# Redesigning a Minibinder for a DUF3887 Domain-Containing Protein

The target is a DUF3887 domain-containing protein from a Tissierellia bacterium.

Target sequence: MRVILLLVLVIFTSCATQNPQNMCMEVVENYYDSLITQDLETQMDILEPFGLDKDSYRDVFLSHVLGGELHEIKIEHEDELLIMVKLDFTLNLDEEFTDNVSFHSGENRIQRYFSFFKGEDYRLKEILNKAIY

Starting binder sequence: SLDELLEEAEELYDEAMELAEDNEKAKKFITNHRALLDEELEEAKESGVNFEEVAKEYVRGFINFLRLMIGYLESQ

The two are predicted to dock like this:
């Protein structure tokens, strides 16, 4: 299933990120950390180009996050077009969360593939549920 | 409407594939995304309720990918 996330402006930000792979890995790590801590501002910064309504995103999804467990972040693939980062994690949603195609209330084991396009200054452009390259 | 989005997707797909004519990597990348969309739409049909809204979101995602690819290919 394709995560309904569209174009994202990638924050080219960390002075600790010396190369594109580390920069992309850091974005995905920040995505995970802000998700499990309900950091709405960071989530919205990373996901801004997807046109999400901040209040709806908070109320429908983020506020229901109880926590999670990180299993793996790694570079899944790199070629002349993109860097792809795999995120494998457990996400726990409270019983009031309304199930959708991506998540259900309770415990979710989730794999997501973040594609950063080299021609777009390594901006995050896609989040997919399978590796497409 | 879903029909309008699908028509837009087909037009953009044809444009992207034409631009990628001599670029095997780009063609494969585009066709892999088309295959993903087809799989997503079949899954949405099987899941039942909310098909049209779910399908529209999947098709919008594919359209945005195609616009990205067209921009990239035109810049080459």
């Amino acid at each position: 299933m394709r995560v309904i996330l569209l174009l994202v402006l990638v924050i080219f930000t960390s002075c600790a990120t010396q190369n594109p792979q580390n920069m992309c890995m850091e974005v995905v790590e920040n995505y995970y950390d802000s998700l499990i801590t309900q950091d709405l501002e960071t989530q919205m910064d990373i996901l801004e180009p997807f046109g999400l309504d901040k209040d709806s995103y908070r109320d429908v999804f983020l506020s229901h996050v109880l926590g999670g467990e990180l299993h793996e972040i790694k570079i899944e693939h790199e070629d002349e077009l993109l860097i792809m980062v795999k995120l494998d994690f457990t996400l726990n949603l409270d019983e009031e969360f309304t199930d959708n195609v991506s998540f259900h209330s309770g415990e979710n084991r989730i794999q997501r593939y973040f594609s950063f396009f080299k021609g777009e200054d390594y901006r995050l452009k896609e989040i997919l549920n399978k590796a497409i390259y | 409407s879903l029909d309008e989005l699908l028509e837009e997707a087909e037009e953009l797909y044809d444009e992207a594939m034409e631009l990628a004519e001599d670029n095997e990597k780009a063609k494969k990348f585009i066709t892999n995304h088309r295959a993903l969309l087809d799989e997503e739409l079949e899954e949405a049909k099987e899941s039942g309720v909310n098909f049209e809204e779910v399908a529209k979101e999947y098709v919008r995602g594919f359209i945005n990918f195609l616009r990205l690819m067209i921009g990239y290919l035109e810049s080459q």

Every structure and every effect on binding described here was computed, not measured in an experiment.

## Trial 1: Y72->G

Y72->G in the binder was likely a far poorer binder than the reference, which stayed as it was. Y72 sits on helix 3, where its ring lay against the target's L81. Glycine has no side chain to cover that leucine, a plausible reason for the predicted loss. The model of the variant was too uncertain to show what replaced the contact.

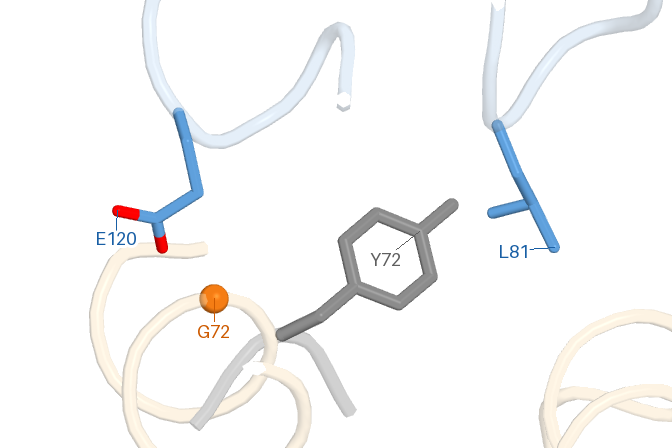
Y72->G in the binder, with the old side chain in gray, the new residue in orange and the target's L81 and E120 in blue. Each close-up shows one of several predicted models, with close polar atoms joined by dashes; the text counts only contacts that most of the models share.

## Trial 2: N32->F and F65->H

One would expect the variant with N32->F and F65->H to bind the target much more weakly than the reference, which was kept. On helix 2, the side chain of N32 had hydrogen-bonded to the backbone of the target's Y133. On helix 3, F65 had rested on the target's F117 and E126. Phenylalanine cannot make the hydrogen bond that asparagine made, and histidine is more polar than the ring it replaced. Either change might have hurt; the trial could not separate them, and the new contacts were not reliably modelled.

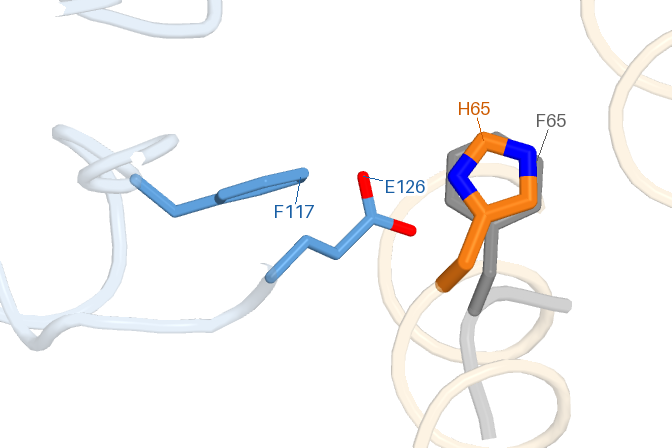
F65->H in the binder, beside the target's F117 and E126.

## Trial 3: H33->F, E40->S and N64->S

With H33->F, E40->S and N64->S applied, binding to the target was presumably much reduced, and the reference did not change. H33, on helix 2, had hydrogen-bonded to the target's E126 while also touching I132. E40 and N64 had no steady contact with the target. Phenylalanine could still offer I132 a greasy surface but could not hydrogen-bond to E126, which may have contributed. No trustworthy arrangement of the new side chains emerged.

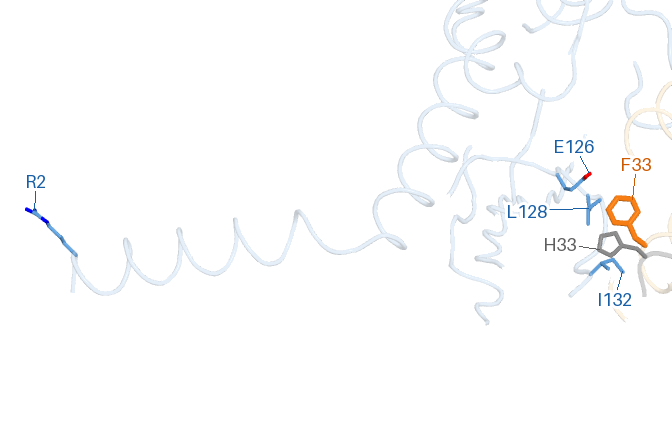
H33->F in the binder, with the target's R2, E126, L128 and I132.

## Trial 4: E40->Q, M69->R and Y72->F

Under E40->Q, M69->R and Y72->F, the interface with the target was predicted to become much weaker, so the reference held. Y72 had covered the target's L81, M69 had only grazed F117, and E40 had touched nothing steadily. M69->R put a charge beside an aromatic residue, one possible cost, while Y72->F removed only a hydroxyl. The variant's contacts could not be read with confidence, and the three effects remained entangled.

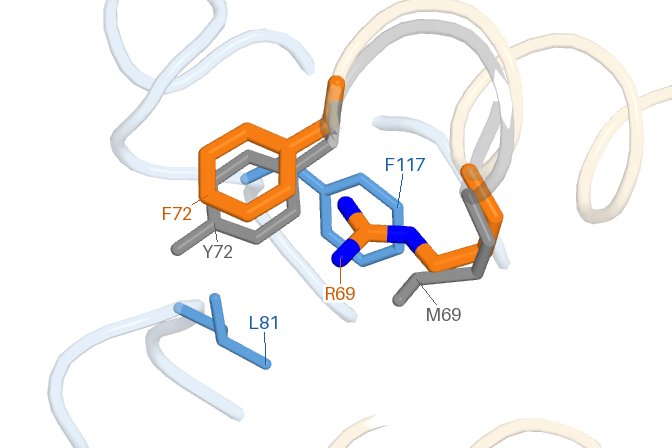
Y72->F and M69->R in the binder, near the target's L81 and F117.

## Trial 5: R60->I and F65->R

R60->I and F65->R together likely made a poorer binder than the reference, which was retained. R60 had no steady partner on the target, whereas F65 lay on F117 and E126. Arginine's positive charge could suit E126, but it gave up the aromatic ring facing F117. That trade may have been unfavorable, though the uncertain model left it untested and R60->I could also have mattered.

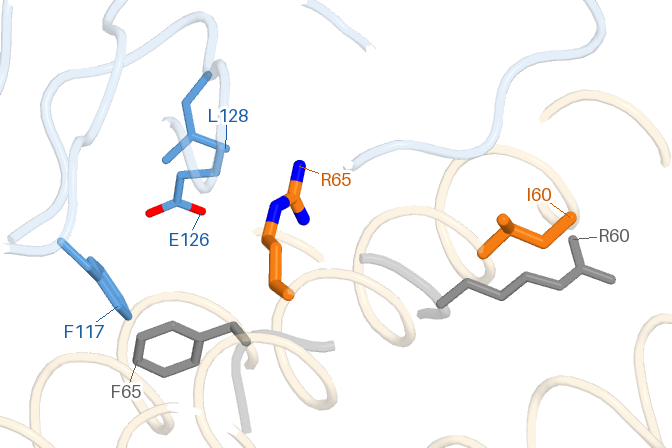
F65->R and R60->I in the binder, with the target's F117, E126 and L128.

## Trial 6: E40->D, Y58->K and Y72->E

One would expect the variant carrying E40->D, Y58->K and Y72->E to bind the target more weakly than the reference, which was unchanged. Y72 had again been the main contact, resting on the target's L81; Y58 had only brushed V101, and E40 was not engaged. Glutamate is charged and a poor match for a leucine, a likely part of the problem. The new contacts could not be resolved.

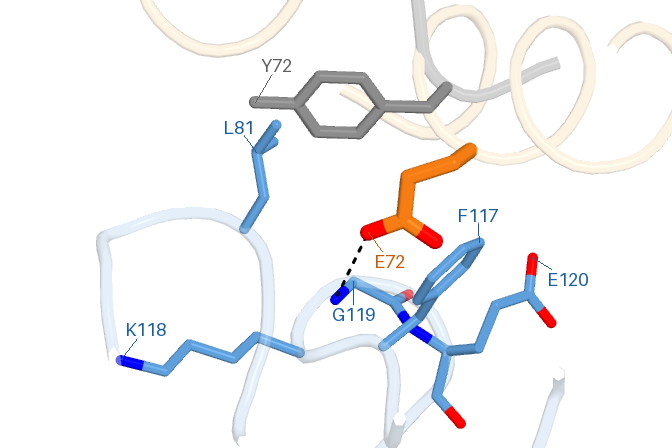
Y72->E in the binder, with the target's L81, F117, K118, G119 and E120.

## Trial 7: K25->E and F62->Y

With K25->E and F62->Y applied, binding to the target was presumably reduced, and the reference stayed in place. K25, on helix 2, had formed a salt bridge with the target's D79 and lain along L81. Glutamate would set a negative charge against that negative aspartate, so repulsion is a reasonable suspicion. F62 had no steady contact with the target, and no dependable model showed the effect of either replacement.

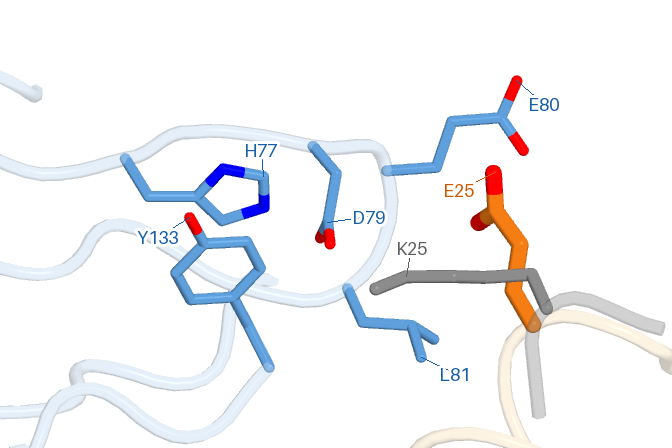
K25->E in the binder, with the target's H77, D79, E80, L81 and Y133.

## Trial 8: N32->D and E43->A

Under N32->D and E43->A, the interface with the target was predicted to become stronger, and this variant became the new reference. The contacts do not explain why. N32 had hydrogen-bonded to the backbone of the target's Y133, while D32 merely brushed I132. E43, previously unengaged on helix 2, became an alanine that lightly met V101. K25 also lost its packing against D79 and L81. The two replacements were carried forward as a pair, with neither singled out.

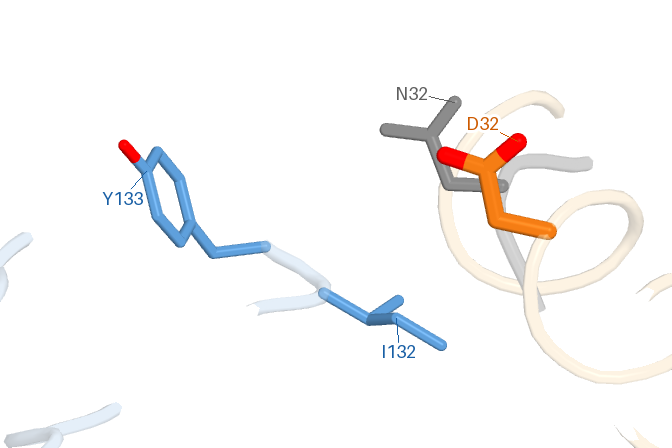
N32->D in the binder, near the target's I132 and Y133.

## Trial 9: F29->L, V49->K and Y58->L

F29->L, V49->K and Y58->L together likely made a far poorer binder than the reference, which was kept. F29, on helix 2, had reached the target's L81, L82, F117, I132 and Y133; L29 kept only I132 and Y133. The smaller, non-aromatic side chain probably covered less of this greasy patch. The binder also shifted, and L36 lost L128 although K25 regained L81. K49 and L58 found no steady contact.

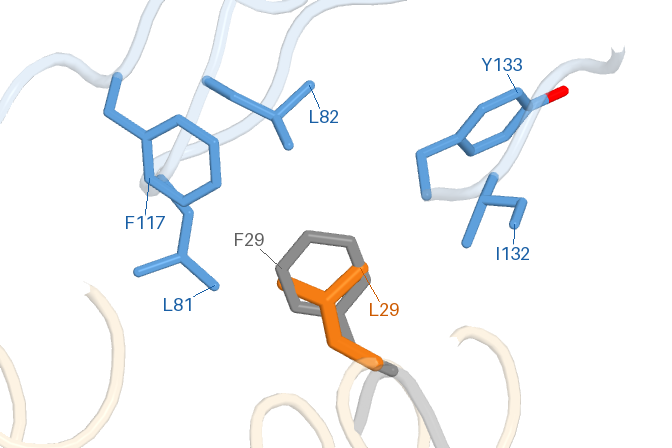
F29->L in the binder, with the target's L81, L82, F117, I132 and Y133.

## Trial 10: F65->K and L68->Y

One would expect the variant with F65->K and L68->Y to bind the target about as tightly as the reference, which nevertheless remained the reference. K65 formed a salt bridge with the target's E126 and touched F117. Y68 hydrogen-bonded to the backbone of L81 and G119, but gave up the contact L68 had made with K125. As the binder shifted, F29 lost L81, L82 and F117. New polar contacts may thus have been offset by lost greasy ones.

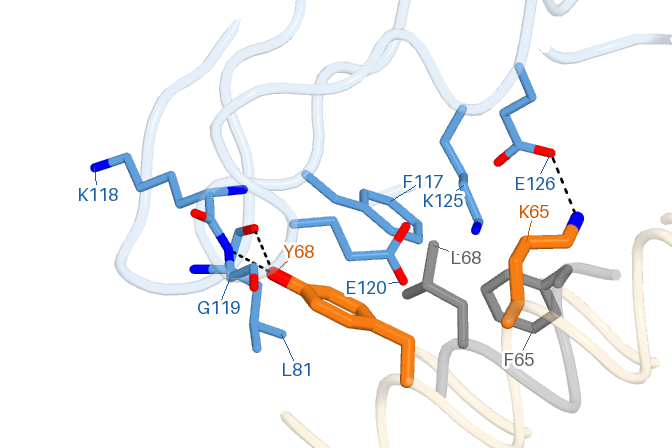
L68->Y and F65->K in the binder, with the target's L81, F117, K118, G119, E120, K125 and E126.

## Trial 11: L36->N, R60->N and L68->V

With L36->N, R60->N and L68->V applied, binding to the target was presumably enhanced, and all three entered the new reference. N36 kept the target's K130 and I132 but left L128. V68 kept every partner of the old leucine: F117, E120 and K125. N60 had no steady contact. Elsewhere, F65 gained F117 and M69 gained L81, while K25 lost its salt bridge with D79. Better greasy contact around F117 and L81 may have helped, but no single replacement can claim the gain.

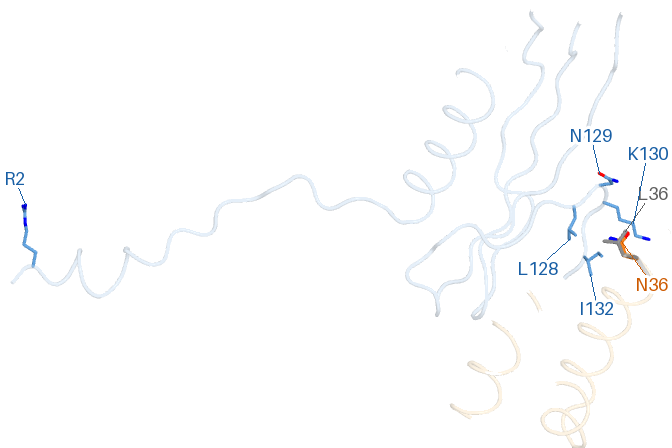
L36->N in the binder, with the target's R2, L128, N129, K130 and I132.

## Trial 12: E57->D, M69->I and Y72->F

Under E57->D, M69->I and Y72->F, the interface with the target was predicted to become much weaker, leaving the reference as it was. F72 still lay against the target's L81, but I69 only skimmed the leucine that M69 had covered. F65 also lost F117. Isoleucine's shorter, branched side chain may have reached L81 less well. D57, like E57, had no steady contact, and the separate contributions are unknown.

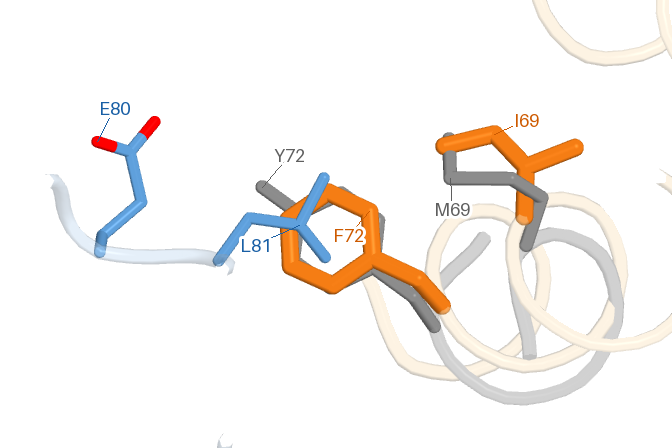
Y72->F and M69->I in the binder, with the target's E80 and L81.

## Trial 13: F29->W

F29->W in the binder was likely a poorer binder than the reference, which was retained. W29 kept all of F29's listed partners on the target: L81, L82, I132 and Y133. Y58 even gained a hydrogen bond to S102, and N64 gained contact with K125. The contacts therefore do not account for the loss; tryptophan's extra bulk may simply have fitted less comfortably.

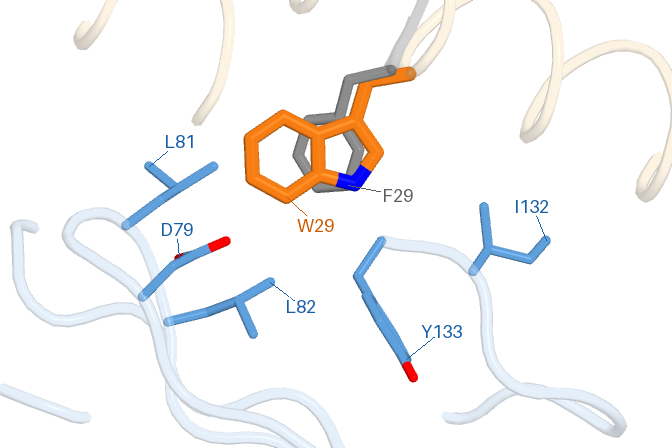
F29->W in the binder, with the target's D79, L81, L82, I132 and Y133.

## Trial 14: K25->R

One would expect the K25->R variant to bind the target more weakly than the reference, which did not change. K25 had by now paired with the target's E80. R25 instead formed its salt bridge with D79 and touched D79, E80 and L81. Yet the binder shifted: F29 lost I132, F65 lost F117 and V68 lost E120. Keeping the positive charge was evidently not enough in the model, perhaps because the larger arginine disturbed the surrounding fit.

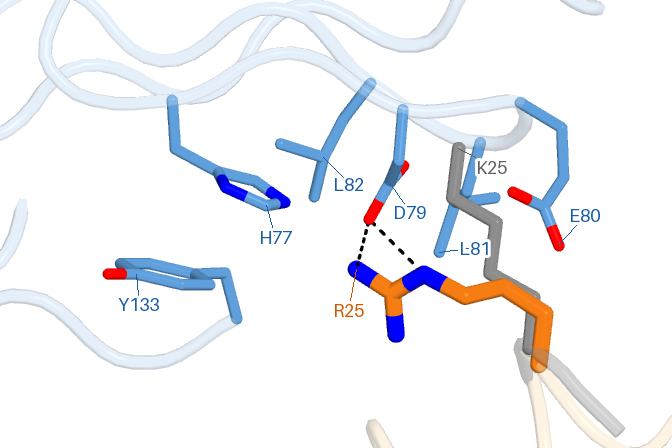
K25->R, with the old binder laid onto the new pose, near the target's H77, D79, E80, L81, L82 and Y133.

## Trial 15: N64->T and V68->D

With N64->T and V68->D applied, binding to the target was presumably reduced, and the reference stood. N64's side chain had hydrogen-bonded to the backbone of the target's P49; T64 had no steady contact. D68 formed a salt bridge with K125 but also sat near E120, which shares its negative charge. That repulsion and the lost hydrogen bond are both plausible costs, and the trial did not separate them.

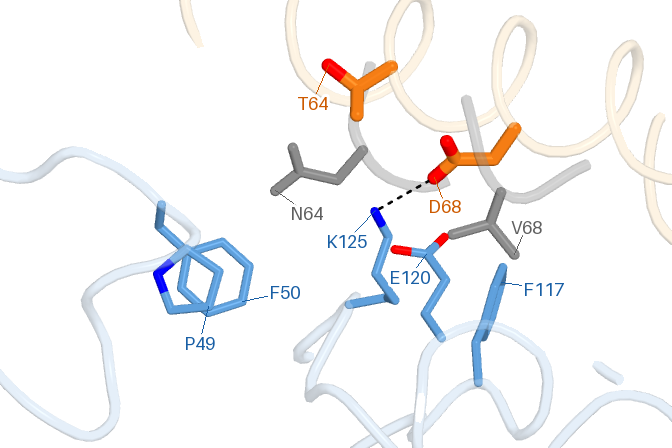
V68->D and N64->T in the binder, with the target's P49, F50, F117, E120 and K125.

## Trial 16: N64->G and V68->F

Under N64->G and V68->F, the interface with the target was predicted to become much weaker, so the reference was kept. G64 has no side chain with which to replace N64's hydrogen bond to the backbone of P49. F68 still met the target's F117 and E120 but lost K125, suggesting that the larger ring did not settle as V68 had. K25 regained its salt bridge with D79, without rescuing the prediction.

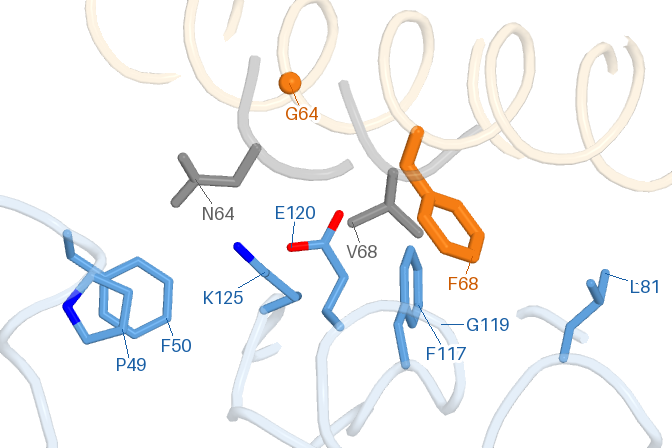
V68->F and N64->G in the binder, with the target's P49, F50, L81, F117, G119, E120 and K125.

## Trial 17: D32->W

D32->W in the binder was likely a far poorer binder than the reference, which remained in force. D32 had barely met the target's I132, whereas W32 lay firmly against it. More contact at this spot did not bring a better prediction. The large ring may have been hard to accommodate, but the contacts alone do not show it.

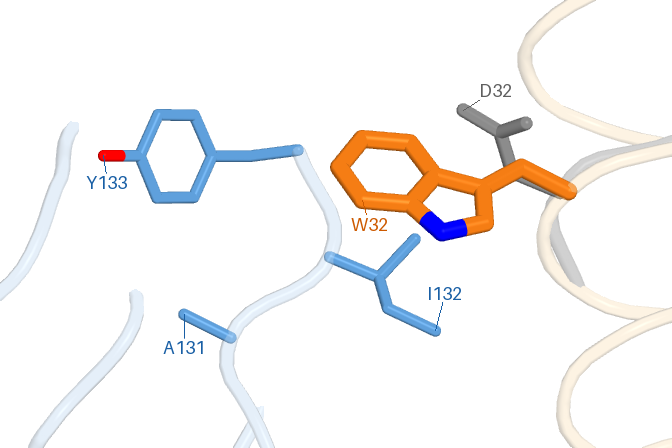
D32->W in the binder, with the target's A131, I132 and Y133.

## Trial 18: E57->F

One would expect the E57->F variant to bind the target more tightly than the reference, and it became the new reference. E57, on helix 3, had no steady contact. F57 covered the target's F50 and L52, a natural match between greasy side chains. Around it, A44 gained V101, V49 gained D99 and V54 gained N100. Because this was the only replacement, the predicted gain can be assigned to it.

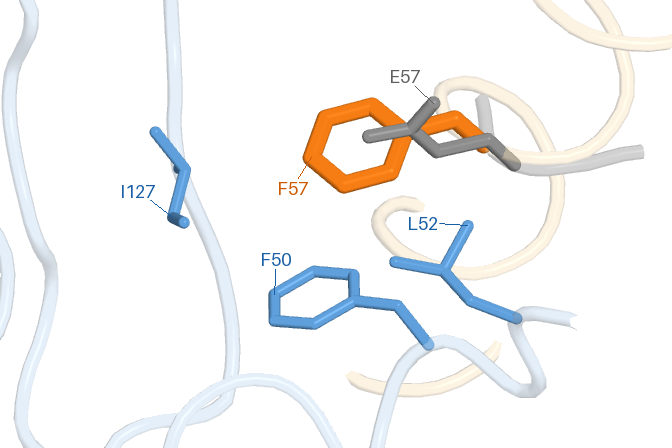
E57->F in the binder, with the target's F50, L52 and I127.

## Trial 19: D3->E and E53->M

With D3->E and E53->M applied, binding to the target was presumably enhanced, and both replacements were carried forward. E53 had only brushed the target's S56; M53 lay against S56 and V60. E3, on helix 1, had no steady contact, as before. N50 gained V60 and F57 gained I127, although F29 lost L82 and V49 lost D99. Methionine's greasy side chain suits V60, a likely contributor, though D3->E was not tested separately.

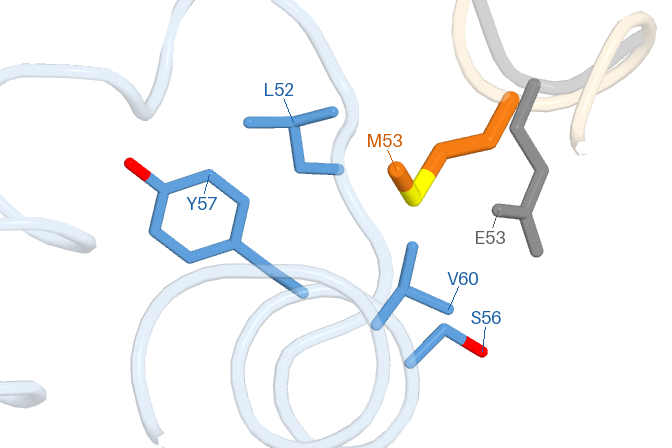
E53->M in the binder, with the target's L52, S56, Y57 and V60.

## The final design

The variant from trial 19 was the best overall, and was predicted to bind far better than the starting design. It carries D3->E, N32->D, L36->N, E43->A, E53->M, E57->F, R60->N and L68->V.

Final binder sequence: SLEELLEEAEELYDEAMELAEDNEKAKKFITDHRANLDEELEAAKESGVNFEMVAKFYVNGFINFLRVMIGYLESQ

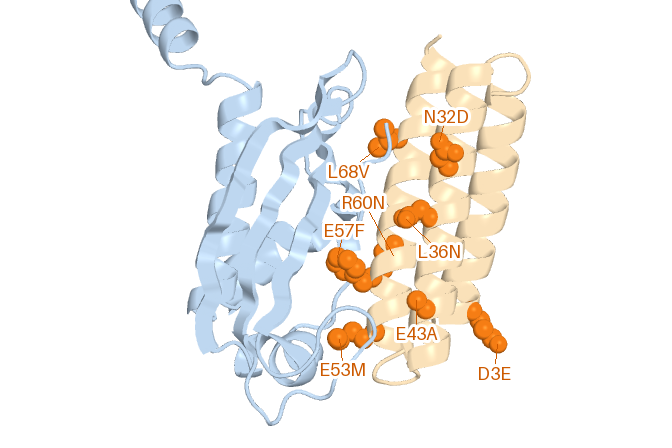
The whole final complex, with the target in pale blue, the binder in pale orange and the side chains that differ from the start as orange spheres.

## What this target wants from a binder

The predictions favor a greasy core with selective polar contacts around it. On helix 2, F29 covers the target's L81, I132 and Y133. Tryptophan there was predicted to be worse on its own, and leucine fared badly in company, so phenylalanine is the favored size. On helix 3, Y72 covers L81. Glycine alone was strongly disfavored, while phenylalanine and glutamate appeared only in losing combinations.

The clearest opportunity is position 57, where phenylalanine meets F50, L52 and I127. Nearby, M53 extends the greasy contact to V60, though its benefit was seen only alongside D3->E. At position 68, valine suits the site beside F117, E120 and K125; aspartate and phenylalanine both lost, but always with a change at N64. An aromatic residue at 65 meets F117 and E126, yet lysine was tolerated in one pairing, so that preference is softer.

Polar side chains matter where they have a partner. H33 hydrogen-bonds to E126, E39 forms a salt bridge with K130, and N64 hydrogen-bonds to the backbone of P49 and K125. Every combination that replaced H33 or N64 was predicted to be worse. Lysine is favored at 25 over arginine, and probably over glutamate, although it has no listed contact in the final model.

The predictions advise against bulk at position 32, negative charge near D79 or E120, and the loss of greasy cover over L81. They also warn against counting contacts alone: W29 and W32 kept or gained contact, yet both were predicted to weaken binding.